Student: The target is a DUF1569 domain-containing protein from Polaribacter, possibly just one domain of it, and the binder is a 93-residue minibinder.

Target: MDKEFGIIRECITHQEKENLKISKANVGWHLDHSLKVVNNVLESLKNSNSDDYKKNFNGMRLFAFTMGFFPRGKAKAPKRVLPPEVLLKEDIENQLEKAIRNFETIDSLKENQFFTHPVFQQLNKKQTIKFLRLHTNHHLKIVRDIVR

Starting design: DFEDFTFEEFEEMLIEFVSGMSAEELYKLLERMVENYIKYSDGDEESAIKLLEKLKKRRKNESPGEEVKAIKLLMLFVNGASVEELKKFLEEN

Predicted complex (target, then binder):
Amino acid sequence: MDKEFGIIRECITHQEKENLKISKANVGWHLDHSLKVVNNVLESLKNSNSDDYKKNFNGMRLFAFTMGFFPRGKAKAPKRVLPPEVLLKEDIENQLEKAIRNFETIDSLKENQFFTHPVFQQLNKKQTIKFLRLHTNHHLKIVRDIVR
Amino acid sequence: DFEDFTFEEFEEMLIEFVSGMSAEELYKLLERMVENYIKYSDGDEESAIKLLEKLKKRRKNESPGEEVKAIKLLMLFVNGASVEELKKFLEEN
């Protein structure tokens, strides 16, 4: 995730940029949303009991992880990972620093601690890290297209 | 709870992405998906290994309509079909 966090840091200065041909949301929205997902998913992972993990065969997850991209969809994200109406540069910076700190402690978690995704089902630690890379990169590709 | 997309949006993107792929390319994709599953499954994978062997045989099949069968198999896979259901489809088609 170090590469993705570096790109987020560089893009904060562009937070007000928008391009309606690419996305209904501006750069700041995508950065804030990505960091909220990282921090919420890592919280879920840390709070899980590894004894409750159930290995699963999920074709949609395997397709997404094999191809390495997500659709640019129209679905509404849950309210808890949506940016506020007023989004400050400091709010993005604070979430980034929190995300970096959360990743520094990830190695101490048990391998079968998990995050539950509504489409991809339970993802253990290794799979969750891959999900977060794909999800963050998905939004950073959109940000790049907006800024370009 | 953590989505920027619905299952339907993902399915639409998948169909568009695989549109125009040859049967060989589609079976290679299916093989990579099963290989990734086996890699992360820690040794309970005899059934998935047999599925992979069937996919490798199918990739060499040049019969007309094989592209449609490969797409149907992929759609079964992403819609929650088990390893056993995928193997059964290959046996029957």
């Amino acid at each position: 995730m170090d590469k993705e966090f570096g790109i987020i840091r560089e893009c904060i200065t562009h937070q007000e940029k928008e391009n309606l041909k690419i996305s209904k949301a501006n750069v700041g929205w995508h950065l804030d949303h990505s960091l909220k997902v990282v921090n919420n998913v890592l919280e879920s992972l840390k709070n899980s009991n590894s004894d409750d993990y159930k290995k699963n065969f999920n074709g949609m997850r395997l397709f997404a992880f094999t191809m390495g991209f997500f659709p640019r969809g129209k679905a509404k994200a849950p309210k808890r990972v949506l940016p506020p109406e007023v989004l400050l540069k400091e709010d993005i910076e604070n979430q980034l620093e929190k995300a970096i700190r959360n990743f520094e402690t990830i190695d101490s978690l048990k391998e079968n601690q998990f995050f539950t995704h509504p489409v991809f089902q339970q993802l253990n630690k290794k799979q969750t890290i891959k999900f977060l890379r794909l999800h963050t990169n998905h939004h950073l590709k959109i940000v790049r297209d907006i800024v370009r | 709870d953590f989505e920027d997309f619905t299952f339907e949006e993902f399915e639409e993107m998948l169909i568009e992405f695989v549109s125009g792929m040859s049967a060989e390319e589609l079976y290679k994709l299916l093989e990579r998906m099963v290989e990734n599953y086996i890699k992360y499954s820690d040794g309970d994978e005899e059934s998935a290994i047999k599925l992979l062997e069937k996919l490798k045989k199918r990739r060499k099949n040049e019969s007309p309509g094989e592209e449609v069968k490969a797409i149907k198999l992929l759609m079964l896979f992403v819609n929650g079909a088990s390893v056993e259901e995928l193997k059964k489809f290959l046996e029957e088609n």

How does the design sit?

Tutor: Its first, second and fourth helices gather around a largely hydrophobic stretch of the target, from F57 to P71. The binder's N-terminal loop reaches further, with D4 hydrogen bonding to target H33, H135 and H139. Every structure and binding effect we discuss is a computational prediction, not a measurement.

Student: Binder L14, in the first helix, rests against target F63. What does L14V do to the interaction?

Tutor: It is predicted to tighten it. Valine keeps the F63 contact, and binder F17 and V78 now reach that ring too, although E9 loses its hydrogen bonds to the target backbone. The shorter side chain may let its neighbours close around F63. This becomes the baseline, the design that further swaps must beat.

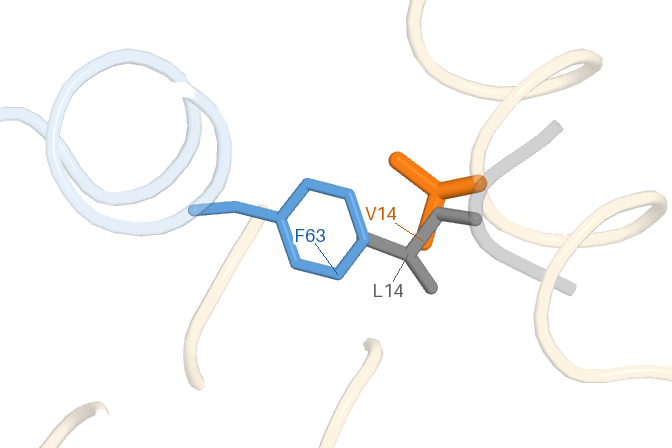
L14V beside target F63, with the old side chain gray, the new one orange and target residues blue. These views use one predicted model apiece and draw its polar contacts as dashes; the text follows the consensus of the predictions, so the two can differ.

Student: Binder D42, in a loop, now forms a salt bridge with target K55. Does D42Y make a better binder?

Tutor: Yes, by prediction it does. Tyrosine lies along target K55, N56 and F57 and hydrogen bonds to the N56 backbone, while binder Y37 and Y40 gain contact with L62. A broad ring covering this loop probably offers more than an exposed charge pair. D42Y joins the baseline.

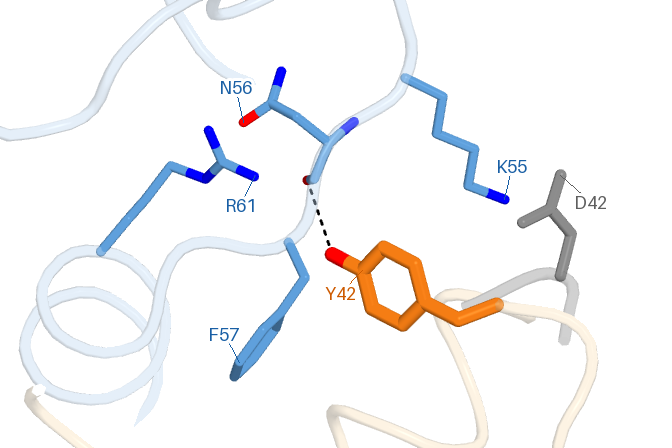
D42Y with target K55, N56, F57 and R61, the old binder laid onto the new pose.

Student: Binder N36, in the second helix, hydrogen bonds to target T66. How does N36A compare with the baseline in affinity?

Tutor: Its predicted affinity matches closely. Alanine cannot make that bond and only grazes L62 and T66. Perhaps the bond is worth little more than one to water, or new contacts elsewhere compensate. The baseline keeps N36.

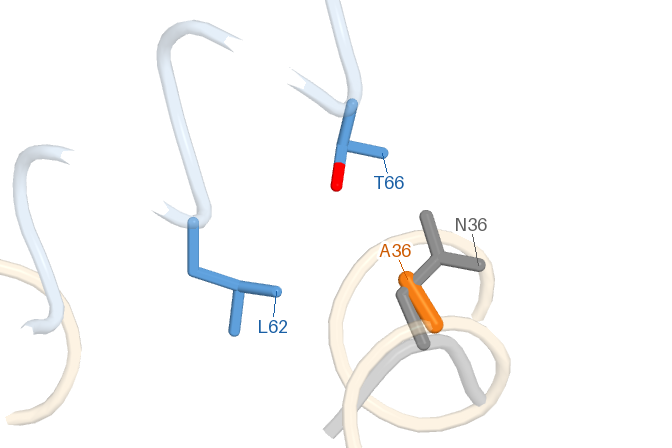
N36A beside target L62 and T66.

Student: Binder F2, in the N-terminal loop, touches target N40, V41 and F115. What is the effect of F2L?

Tutor: The modelled interaction tightens. Leucine sits against V37 and N40 instead, and binder V18 gains contact with F63. A smaller, flexible hydrophobic group may fit this spot more comfortably, though the contacts alone don't settle why. F2L is carried forward alongside L14V and D42Y.

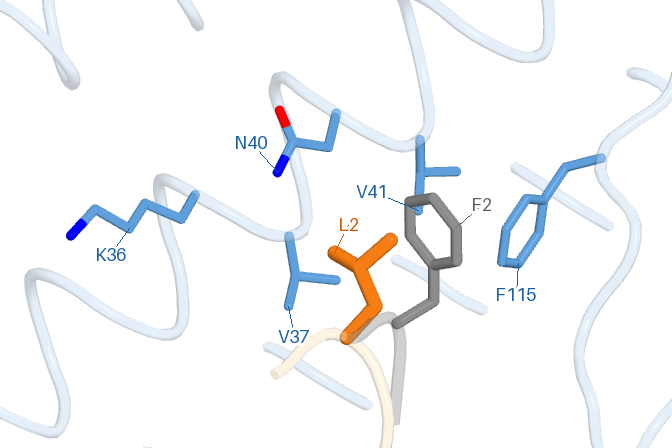
F2L among target K36, V37, N40, V41 and F115.

Student: Binder K57, in the third helix, has no lasting contact with the target. Is K57E an improvement?

Tutor: No, it is predicted to be no different. Glutamate also stays clear of the target, which likely explains why reversing the charge goes unnoticed. The baseline stands.

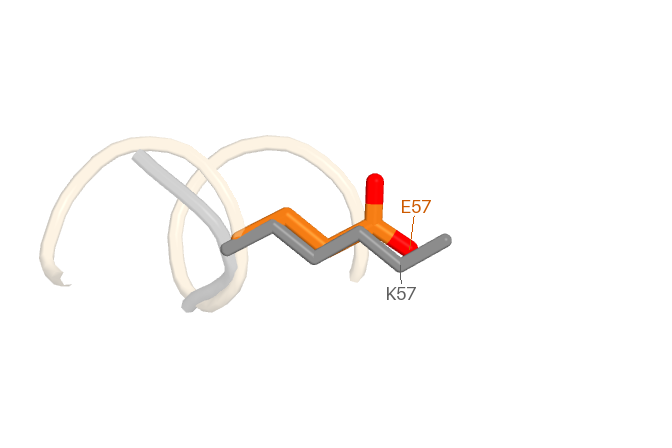
K57E, with no target residue near enough to be drawn.

Student: Binder E16, in the first helix, just brushes target G73 and K74. How does E16D compare?

Tutor: It comes out about level in predicted affinity. The shorter aspartate loses even that slight contact, suggesting it contributed little. E16 stays.

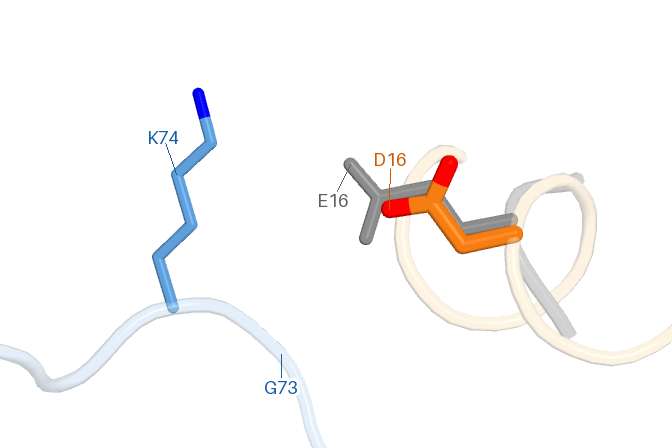
E16D near target G73 and K74.

Student: Binder N79, in the fourth helix, grazes target M60. What does N79L do?

Tutor: Nothing notable; the computed interaction holds. Leucine also only skims M60, so the added hydrophobic surface apparently finds little to cover. Elsewhere some contacts come and others go, and the swap is not kept.

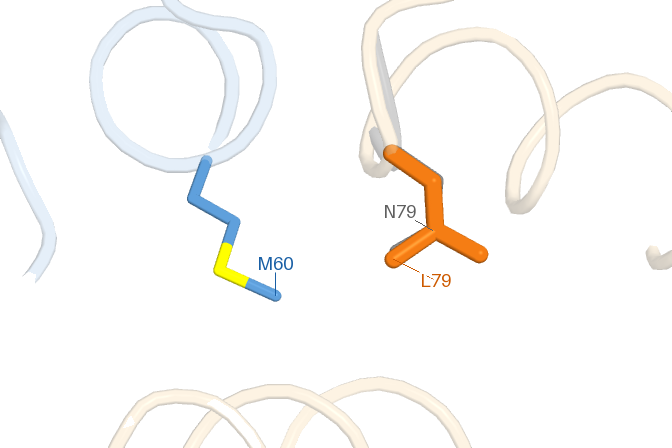
N79L beside target M60.

Student: Binder F10, in the first helix, nestles among target M60, F63, P71 and F120. Does F10V give a better binder?

Tutor: No, the prediction is a worse one. Valine reaches only M60. The phenyl ring spans hydrophobic residues from separate parts of the target chain, and a short side chain probably leaves a hollow between them. F10 remains.

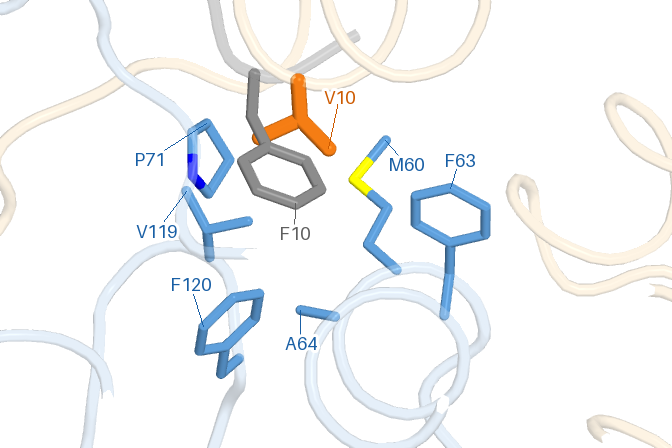
F10V among target M60, F63, A64, P71, V119 and F120.

Student: Binder F5, in the N-terminal loop, lies against target V119 and F120. How does F5N measure up?

Tutor: Its expected affinity falls short of the baseline. Asparagine makes only glancing contact with A75 and V119. Nearby, binder E3 leaves P118, and D4 loses its hydrogen bonds to H33 and H135. The ring may both cover a hydrophobic patch and hold the loop in position. The swap is dropped.

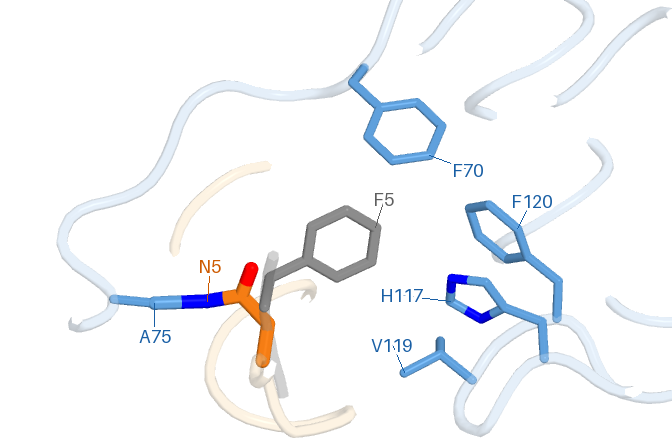
F5N with target F70, A75, H117, V119 and F120.

Student: And F5L, replacing that same ring against V119 and F120? What happens to the interaction?

Tutor: It loosens in the model. Leucine scarcely reaches V119, and the same E3 and D4 contacts disappear, although E3 picks up a hydrogen bond to H33. Since polar and aliphatic replacements both lose ground, the ring's size and shape seem to matter beyond hydrophobicity. The baseline keeps F5.

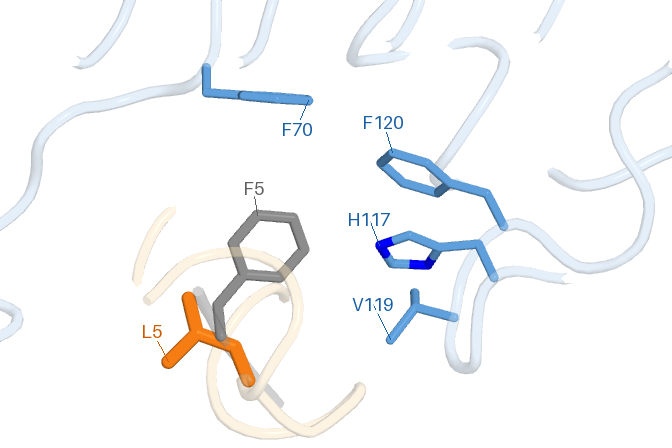
F5L with target F70, H117, V119 and F120.

Student: Binder R32, in the second helix, leans on target T66. Does R32T improve the binder?

Tutor: No, the predicted binding is much the same. Threonine still meets T66, so neither arginine's length nor its charge appears necessary here. R32 stays.

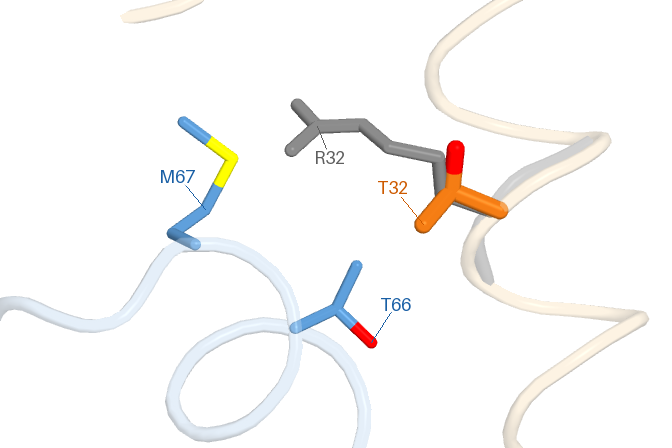
R32T beside target T66 and M67.

Student: Back to binder N79 and its faint contact with target M60. How does N79F compare with the baseline?

Tutor: It falls far short in predicted affinity. The ring does settle against M60, but binder E11 loses that residue, V18 loses F63 and M13 loses G73, while other contacts form. Since leucine is tolerated, the likely trouble is a bulky, rigid ring displacing its neighbours. A new contact can cost more than it brings, and N79 is retained.

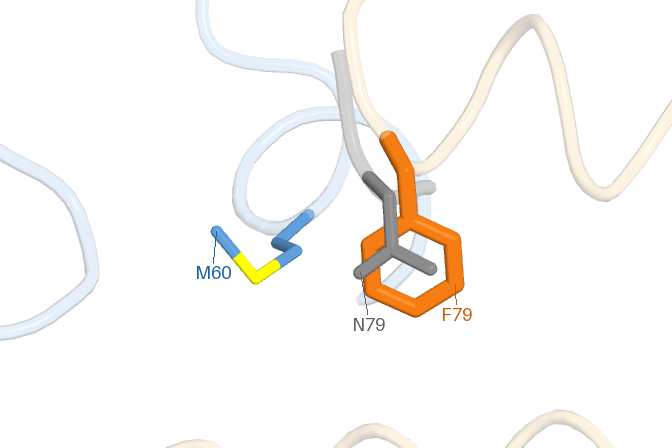
N79F beside target M60.

Student: Binder L74, in the fourth helix, only lightly touches target F63. What does L74R do to the interaction?

Tutor: It is predicted to loosen it greatly. Arginine finds no stable partner on the target, and the pose shifts, with binder V18 leaving F63 and Y40 losing its backbone hydrogen bond to K55. A charge probably sits badly at this hydrophobic edge, and leucine may also support the binder's own fold. L74 stays.

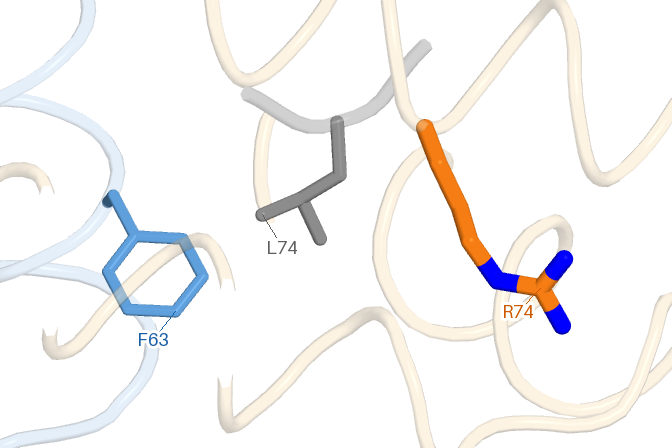
L74R near target F63.

Student: Binder T6, just before the first helix, brushes target V119. Is T6L a better binder?

Tutor: No, a worse one in the model. Leucine grazes A75 instead, the pose moves, and binder D4 loses its hydrogen bond to H139 while E11 leaves M60. Threonine often caps the start of a helix, which leucine cannot do, so the cost may lie in the binder's local shape. We keep T6.

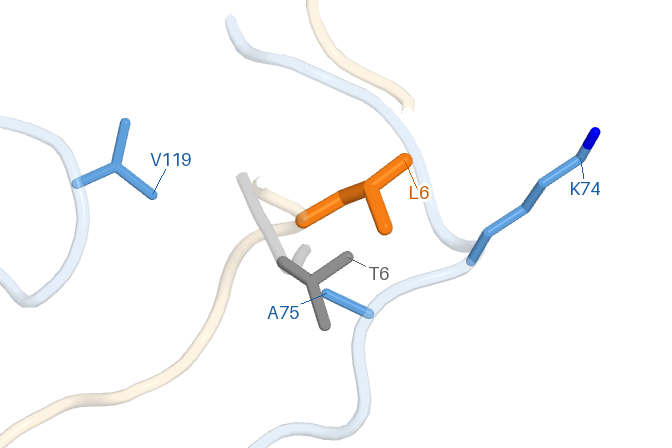
T6L near target K74, A75 and V119.

Student: Binder Y40, in the second helix, touches target L62 and has a backbone hydrogen bond with K55. Where does Y40L stand in affinity?

Tutor: Close to the baseline, by prediction. Leucine gives up the L62 contact but preserves the hydrogen bond, which needs no particular side chain. The ring seems dispensable, but the baseline is unchanged.

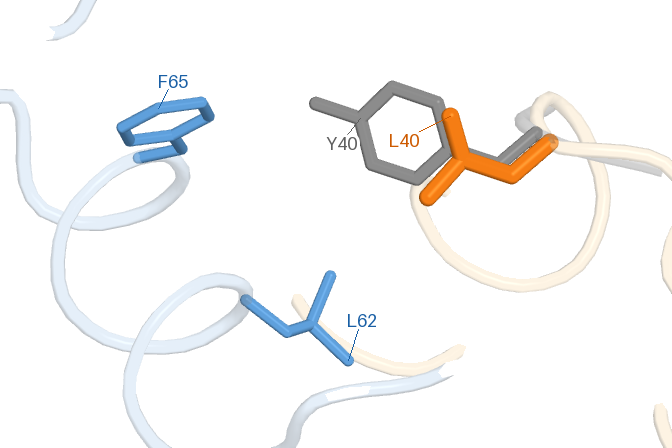
Y40L near target L62 and F65.

Student: Binder M33, also in the second helix, fits against target L62, F63 and T66. What does M33Y do?

Tutor: It weakens the computed interaction. Tyrosine keeps L62 and F63 and reaches G59, hydrogen bonding to its backbone, but loses T66. Binder V18 also parts from F63, and F77 from L62. Flexible methionine probably fits this crowded spot in a way a rigid ring cannot, even with an added hydrogen bond. M33 remains.

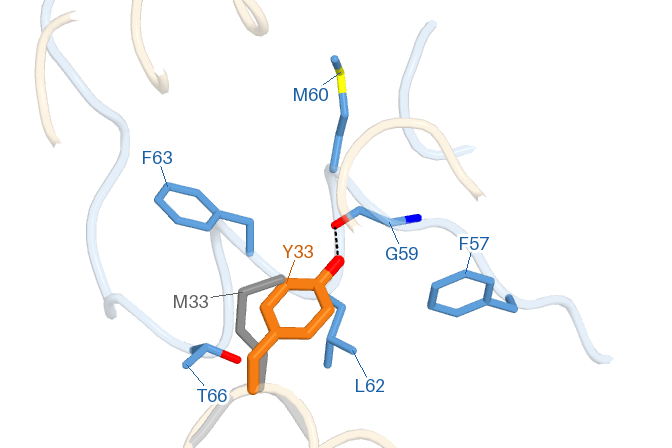
M33Y among target F57, G59, M60, L62, F63 and T66.

Student: Which design comes out best overall?

Tutor: The one carrying L14V, D42Y and F2L. It is predicted to bind far better than the start, and its interface is modelled with confidence.

Final design: DLEDFTFEEFEEMVIEFVSGMSAEELYKLLERMVENYIKYSYGDEESAIKLLEKLKKRRKNESPGEEVKAIKLLMLFVNGASVEELKKFLEEN

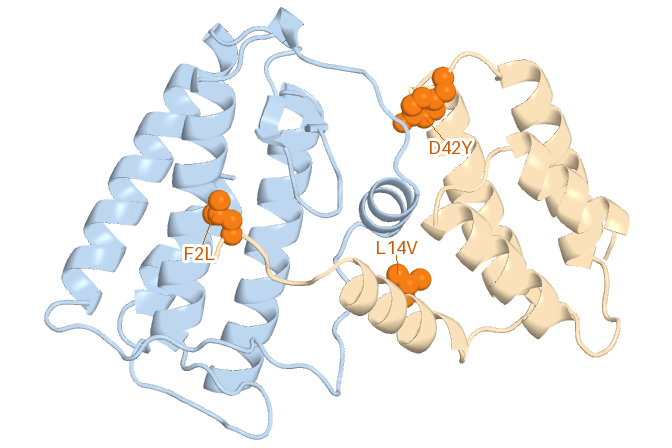
The whole final complex, with the target pale blue, the binder pale orange and the side chains that differ from the start as orange spheres.

Student: So what does this target want from a binder?

Tutor: The predictions favor well-fitted hydrophobic cover over target F57, M60, L62 and F63, extending to P71, V119 and F120. On the binder, that means phenylalanine at 5 and 10, a compact valine at 14, flexible methionine at 33, leucine over phenylalanine at 2, and tyrosine at 42 along the target's K55 to F57 loop. Binder F17, Y37, F77 and V78 complete the hydrophobic face and D4 bonds to the target's histidines, though none of these is tested by a swap.

Binder positions 16, 32, 36, 40 and 57 tolerate the swaps tried, as does 79 with leucine. The predictions argue against shrinking the rings at 5 and 10, crowding 33 or 79 with an aromatic, putting arginine at 74, or trading the threonine at 6 for leucine.